Minibinder variants against a HicB family antitoxin

The starting design is a helical minibinder of 92 residues, set against a type II toxin-antitoxin system HicB family antitoxin from Ligilactobacillus sp. DJ3G5/DJ4M19. The target sequence may cover only one domain of that protein.

Target: MKYTYYAVFHPNADGQVEVTFPELGVATYGENMTDAQREAHDALAGYLLVQEDTHSPIPEPTPREQITADSGDQVIAVTVDTENER

Starting design: SSEEAEELAEEVVELAQKSPSKASMLKRQIALMAKVMDEEDEALAERIAEALEAGEPSAEAIEEFLAGFAESDDPQLQFSFVRFKKIIERQQ

Co-folded model of the target and the binder:
Amino acid sequence: MKYTYYAVFHPNADGQVEVTFPELGVATYGENMTDAQREAHDALAGYLLVQEDTHSPIPEPTPREQITADSGDQVIAVTVDTENER
Amino acid sequence: SSEEAEELAEEVVELAQKSPSKASMLKRQIALMAKVMDEEDEALAERIAEALEAGEPSAEAIEEFLAGFAESDDPQLQFSFVRFKKIIERQQ
């Protein structure tokens, strides 16, 4: 099944990029934007597989216009198809 | 397991002491994890955040917080714990 959630990408002073999914309580990080996007995909995929496998509720995506981000942050949509992750 | 929470708490303390940037990252990660737990754990997370901001992280407080995840039968809490472990391990 295909899911799309917005992730907030926050660069830190060490040059790493911290990643959060506001409504899911899911976080990760990457060494740069490319790594962070890969890690965001992997983190979201893992969350969704656990929720599907356990028949647990999956929160509705927060609309982009309702997502708050700090100056310097990027808000990027992350799409996972759980059929491709199995 | 509570043993995993204890070991991870020590690693978190060591990481937080490396730089203000690491302490800030840990503060945000812990705050996000607290959102999937109850109000009592949110209060504990706030105490941990204050200690991290003060430069005096508490291994005992962090262990207590992480144990709530590591010992839970809730798949969402177990997933959060596993993800947090991965984040800490990658900082090595």

The binder meets the target with two helices. Helix 2 lies across the target's strands and an adjoining loop: S21 and K22 engage target D14, K22 also reaches target Q16, M25 and R28 meet target E18, and L32 rests on target T20. Helix 5 runs between the strands and a target helix. At one end, P75 touches target T54 and F79 sits among target V26, G46, Y47 and V50. Further along, R83 hydrogen-bonds to target T28, K86 and R90 pair with target E39, and I87, R90 and Q91 gather around target Y29.

Every structure and every verdict on binding here comes from computation, and none from measurement. Each variant is made from, and compared with, the best design so far, called the template.

1. R28->W/P75->K changes both binding helices. R28, in helix 2, forms a salt bridge with target E18, and P75, in helix 5, leans on target T54. The pair renders the binder less potent at binding the target, by prediction, and the template stays. The variant cannot be placed reliably on the target, so its contacts are unknown. Losing a charge pair to a bulky ring could be responsible, as could replacing a compact proline with a flexible, charged chain.

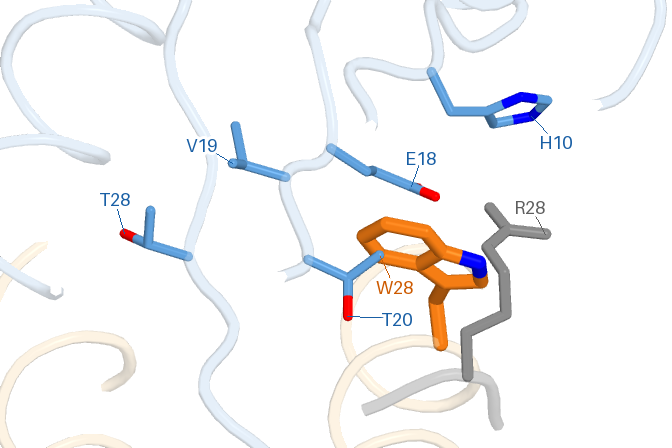
R28->W beside target H10, E18 and T20, with the old side chain in gray, the new one in orange and target residues in blue. Throughout, dashed lines are the polar contacts of just the one model drawn; some don't hold up in repeat predictions, and the text doesn't count them.

2. S19->A/S21->N alters a binder loop residue that grazes target D14 and a helix 2 residue that hydrogen-bonds to it. The predicted effect on binding is neutral, and neither mutation is kept. A19 stays clear of the target, N21 touches D14 without the hydrogen bond, and binder K22 loses its salt bridge to D14. Binder Q76 meanwhile gains a hydrogen bond to the backbone of target L24. Either the bonds to D14 are worth little or the gain offsets them.

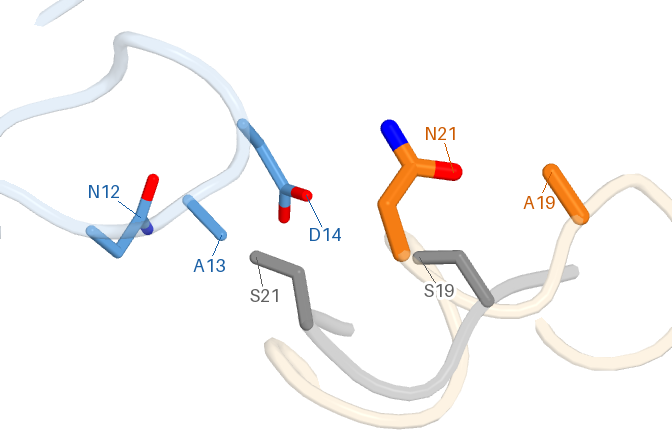
S19->A/S21->N next to target N12, A13 and D14.

3. L32->V shortens a helix 2 side chain that rests on target T20. In the model, the variant looks like a better binder than the template, and it becomes the new template. V32 keeps T20 and also meets target G25, V26 and A27. On helix 5, Q76 now lies against target Y47 and hydrogen-bonds to the backbone of target L24, while R90 loses some contact with target E39. Glycine and alanine offer a low surface, and a shorter side chain probably lets the binder settle closer to it.

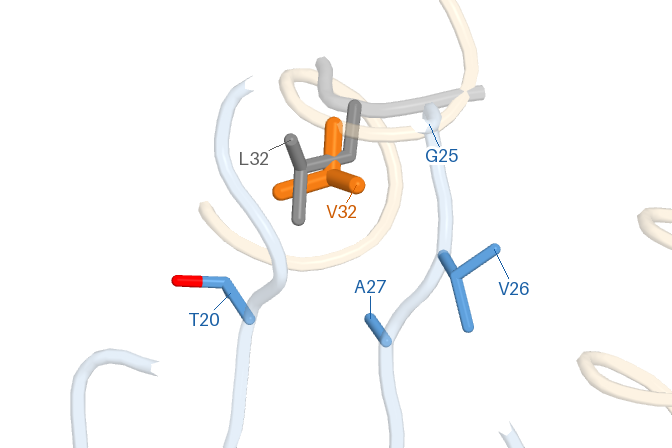
L32->V with target T20, G25, V26 and A27.

4. Q91->R sits at the end of helix 5, where the glutamine hydrogen-bonds to target Q16 and lies against target Y29. When introduced into this binder, it is predicted to impair binding severely, and it is dropped. No trustworthy bound arrangement emerges, so contacts cannot explain the loss. One possibility is that the site suits a neutral amide, which can both donate and accept hydrogen bonds, and has no good place for a longer, charged group.

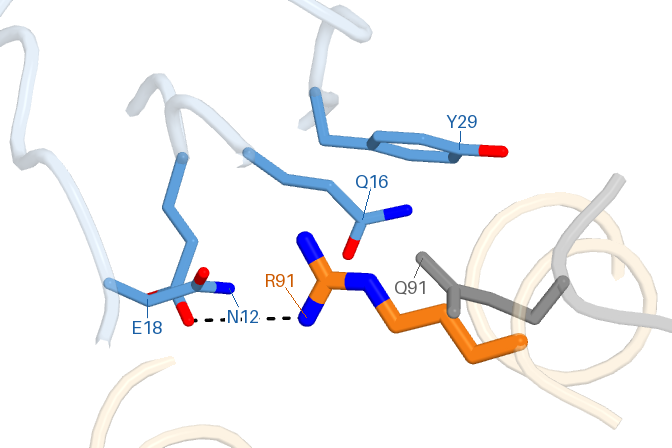
Q91->R near target N12, Q16, E18 and Y29.

5. V32->L/A49->E restores leucine in helix 2, where the valine touches target T20, G25, V26 and A27, and adds a charge in helix 3 at a position off the interface. The variant is expected to bind less tightly than the template, which is retained. L32 misses target V26, binder Q76 loses its bond to target L24, and E49 makes no lasting contact with the target. This largely reverses the changes in variant 3 and fits a preference for valine, though the glutamate may share the blame.

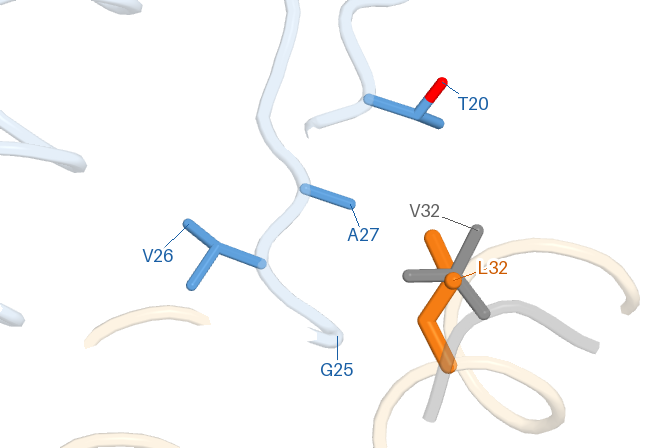
V32->L with target T20, G25, V26 and A27.

6. Q91->N keeps the amide that meets target Q16 and Y29 but shortens the helix 5 side chain by one methylene. For this variant the computed affinity declines, so Q91 stays. N91 only brushes the two target residues, and the hydrogen bond is gone. Together with variant 4, this suggests that the position needs both the chemistry and the reach of glutamine.

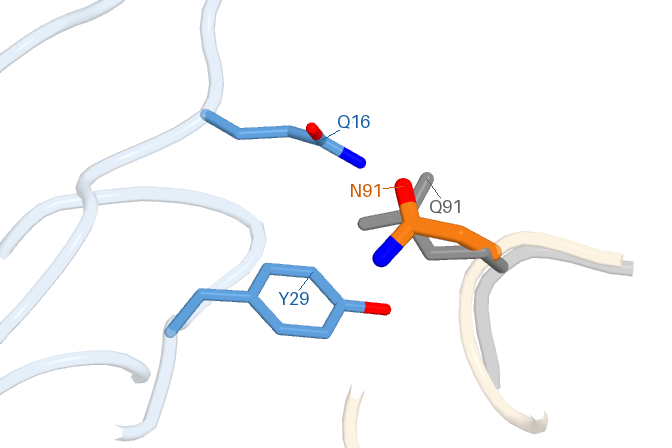
Q91->N facing target Q16 and Y29.

7. P75->T/Q76->F changes neighbors early in helix 5. P75 touches target T54, while Q76 lies against target Y47 and hydrogen-bonds to the backbone of target L24. The pair is predicted to render the binder less potent and is not kept. T75 touches target V50 as well as T54, binder F79 also meets V50, and F76 stays against Y47 but cannot make the hydrogen bond. The added nonpolar contact may not repay that loss, or the proline may help shape the start of the helix. The variant does not separate these explanations.

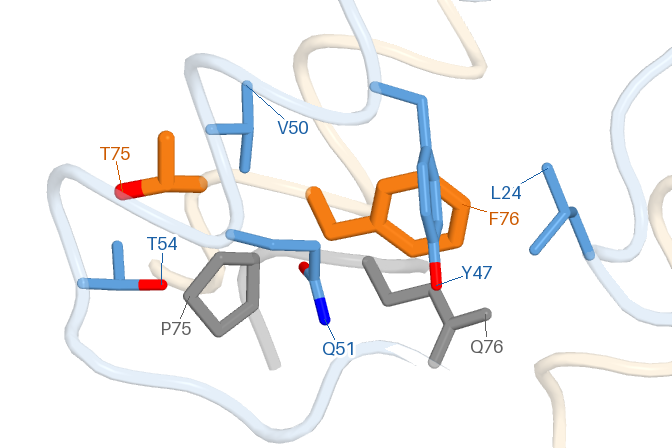
P75->T/Q76->F among target L24, Y47, V50, Q51 and T54.

8. R28->S puts a small polar residue in place of the helix 2 arginine that pairs with target E18. The modelled effect on binding is negative, and the template keeps R28. Serine hardly reaches E18. Binder V32 also leaves target T20 and binder Q76 leaves target L24 and Y47, despite some gains elsewhere on helix 5. The salt bridge probably helps hold the binder in position, which would also fit the result with tryptophan in variant 1.

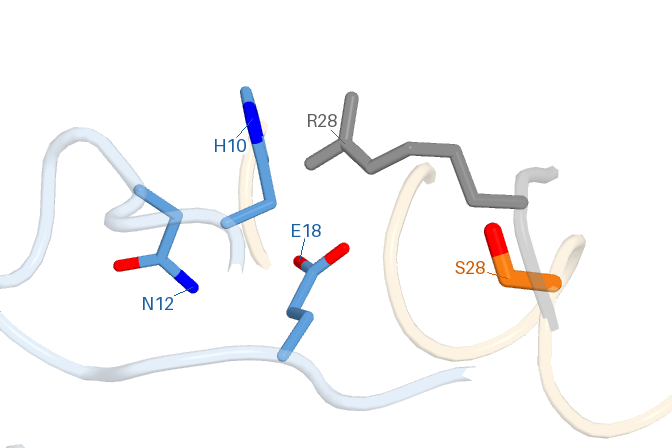
R28->S with target H10, N12 and E18.

9. V36->I adds a carbon to a helix 2 side chain that only skims target L24 and G25. The variant looks like a better binder than the template in the prediction, and I36 is carried forward. The isoleucine rests against G25, with no other contacts changing. Glycine leaves its stretch of backbone exposed, and the longer side chain plausibly covers it a little more fully.

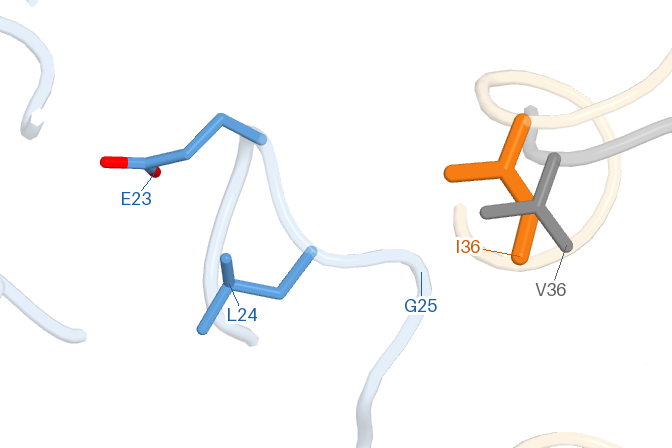
V36->I beside target E23, L24 and G25.

10. R83->I replaces a well-connected residue in the middle of helix 5. In the template, the arginine hydrogen-bonds to target T28, forms salt bridges with target E39 and D42, and touches target A43. When introduced, the mutation has no clear effect on predicted binding, and it is not adopted. I83 makes only glancing contact with target A27, while binder M25 gains target Y29 and binder V32 meets A27. The arginine's bonds seem to bring little net benefit, perhaps because ordering and desolvating a long charged chain is costly.

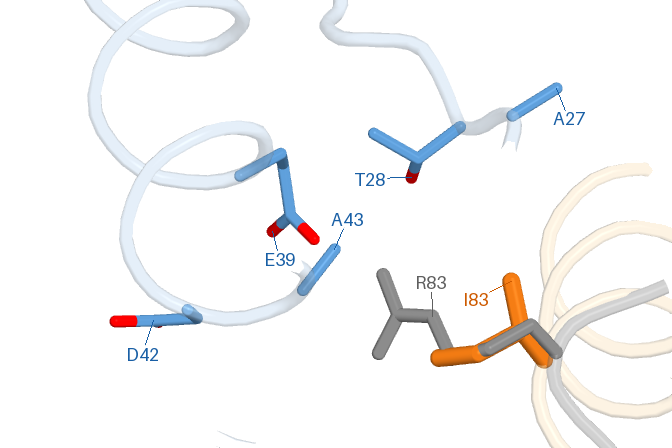
R83->I near target A27, T28, E39, D42 and A43.

11. S21->T adds a methyl group to the helix 2 serine that hydrogen-bonds to target D14. This variant is expected to bind more tightly than the template and replaces it. T21 fits against target N12, A13 and D14, though without the hydrogen bond, and binder R90 loses a bond to the backbone of target Y29. Broader contact with the loop is the likely benefit. The asparagine in variant 2 touches only D14, and that variant shows no gain.

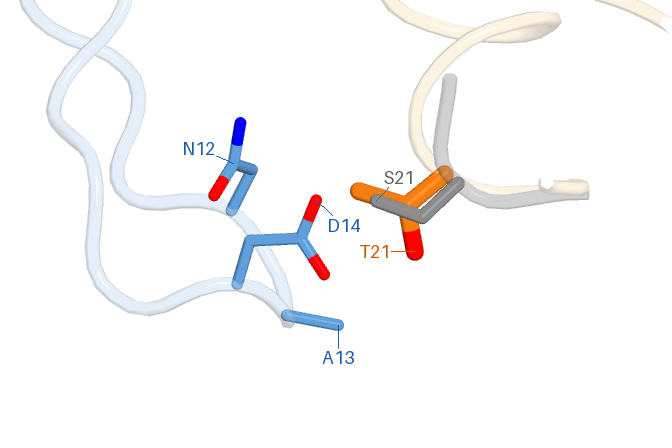
S21->T against target N12, A13 and D14.

12. Q29->M swaps a polar side chain for a nonpolar one of similar length, where helix 2 touches target A27. The predicted affinity improves, and M29 joins the template. Methionine touches the same alanine, and the only other change is that binder R83 loses its salt bridge to target D42. The contacts alone do not explain the gain, but a nonpolar chain probably suits the alanine's methyl group better than an amide that must shed water.

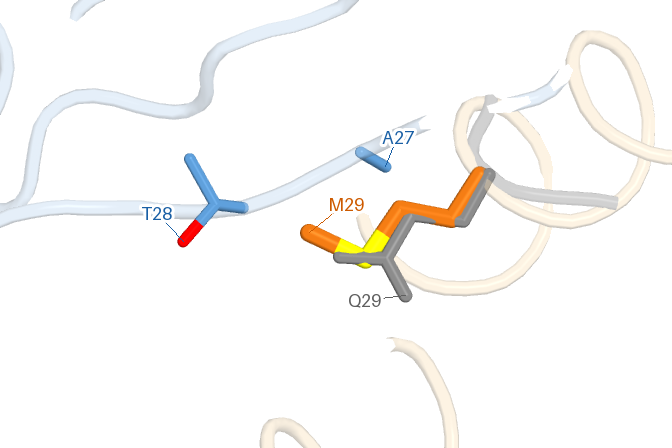
Q29->M with target A27 and T28.

13. I36->V returns to valine where the helix 2 isoleucine rests against target G25. In the model, it renders the binder neither more nor less potent, and I36 remains. This time valine also reaches G25. Binder V32 gains target V26, while binder F79 loses it and binder R28 loses a hydrogen bond to target H10. The advantage of isoleucine in variant 9 may therefore be small, or may depend on the rest of the sequence.

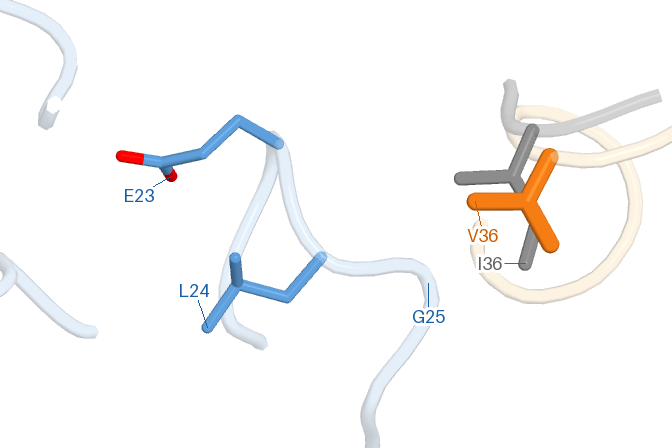
I36->V beside target E23, L24 and G25.

14. V82->A trims a helix 5 residue that makes no lasting contact with the target. The computed effect on binding is neutral, and the template is unchanged. The alanine is also out of contact, and the interface stays as it is. The position seems to matter little for binding, although this says little about its role in the binder's own stability.

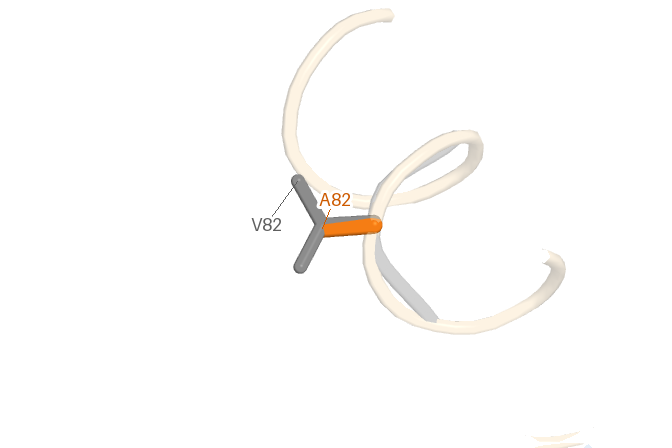
V82->A, with no target residue close enough to be drawn.

15. R83->P places proline in the middle of helix 5, where the arginine bonds to target T28 and E39 and touches target A43. The variant looks like a far worse binder than the template by prediction, and it is discarded. P83 only grazes target A27, and binder M25 gains target Y29. Isoleucine gives up the same arginine contacts in variant 10 without a penalty, so the backbone is the likelier cause. Proline lacks the amide hydrogen a helix needs and may distort the segment that carries F79, I87, R90 and Q91.

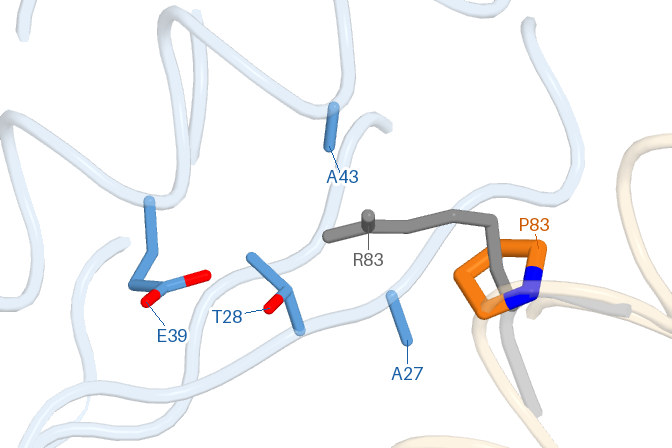
R83->P near target A27, T28, E39 and A43.

16. R90->H changes a residue late in helix 5 that lies against target Y29, hydrogen-bonds to it and forms a salt bridge with target E39. When introduced, it leaves predicted binding about where it is, so R90 stays. Histidine retains only faint contact with Y29. As with isoleucine at position 83, a link to E39 appears dispensable, possibly because charge pairs near the edge of an interface compete with water.

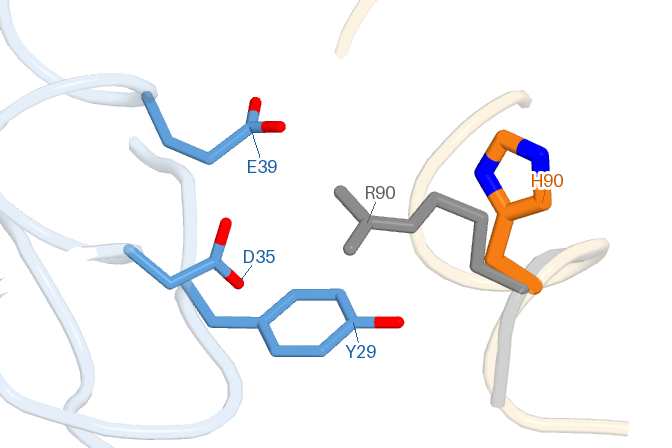
R90->H with target Y29, D35 and E39.

17. R83->N/I87->V shortens two side chains a turn apart on helix 5. R83 engages target T28, E39 and A43, and I87 covers target A27, T28 and Y29. The variant is predicted to bind more tightly than the template, and both mutations are carried forward. N83 hydrogen-bonds to the backbone of A27, and V87 keeps T28 and Y29. Binder M29 now reaches T28 and binder Q76 gains hydrogen bonds to target Y47 and Q51, while binder F79 loses target V50. Smaller side chains may let the helix sit closer, with the asparagine amide satisfying exposed strand backbone. Neither mutation is tested alone, so the credit belongs to the pair.

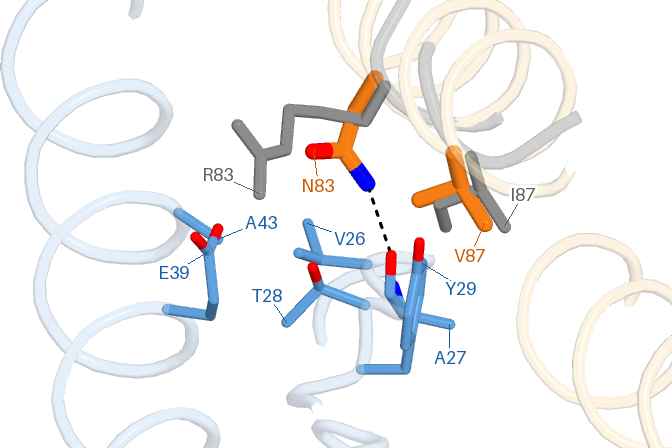
R83->N/I87->V along target V26, A27, T28 and Y29, with E39 and A43 nearby.

18. M25->L puts a branched side chain where the helix 2 methionine lies against target E18. The modelled affinity holds steady, and M25 is retained. Leucine keeps the contact with E18. Binder R28 gains target T20 and a salt bridge to target D70, and binder V32 gains target V26, while binder M29 loses target T28. These shifts bring no net advantage, and either nonpolar residue seems adequate here.

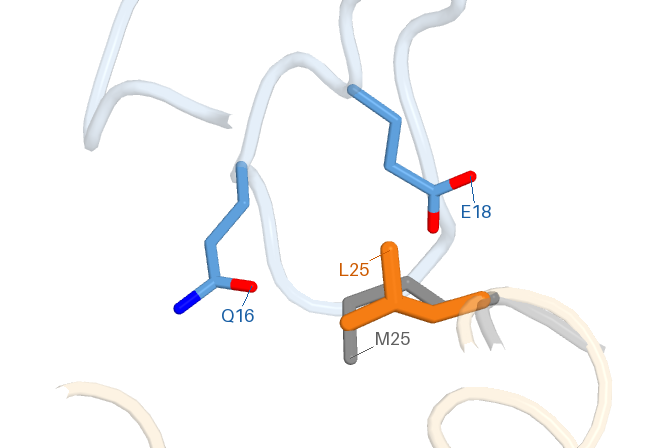
M25->L next to target Q16 and E18.

The best design overall is variant 17, which differs from the start by S21->T/Q29->M/L32->V/V36->I/R83->N/I87->V. It is predicted to bind far better than the starting design, and its interface is modelled with confidence.

Final design: SSEEAEELAEEVVELAQKSPTKASMLKRMIAVMAKIMDEEDEALAERIAEALEAGEPSAEAIEEFLAGFAESDDPQLQFSFVNFKKVIERQQ

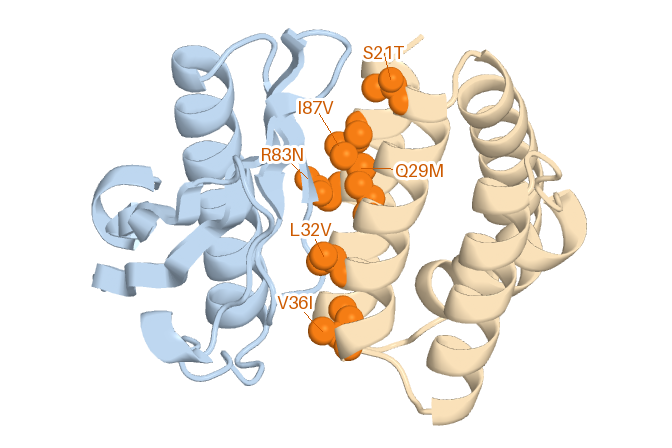
The whole final complex, with the target in pale blue, the binder in pale orange and the side chains that differ from the start as orange spheres.

The predictions favor a close, mostly nonpolar fit between helix 2 and the low surface around target G25 and A27. That means a short, branched valine at binder position 32, methionine at 29, and isoleucine or valine at 36. Threonine at 21 suits the target loop from N12 to D14, and position 25 accepts methionine or leucine. The charge most clearly worth keeping is binder R28, opposite target E18.

On helix 5, the predictions favor glutamine at 91 for target Q16 and Y29, and the combination of N83 and V87 along the target strand from A27 to Y29. Binder P75 and Q76 are best left in place against the target helix, though they are only tested there in paired changes. Binder F79 sits among target V26, G46 and Y47 in the final model, but it is never varied, so its importance is inferred from structure alone.

The changes to avoid, by these predictions, are proline in the middle of helix 5, arginine or asparagine at 91, loss of the arginine at 28 and a return to leucine at 32. Salt bridges to target E39 and D42 appear to add little, and a longer list of contacts does not by itself mean better predicted binding.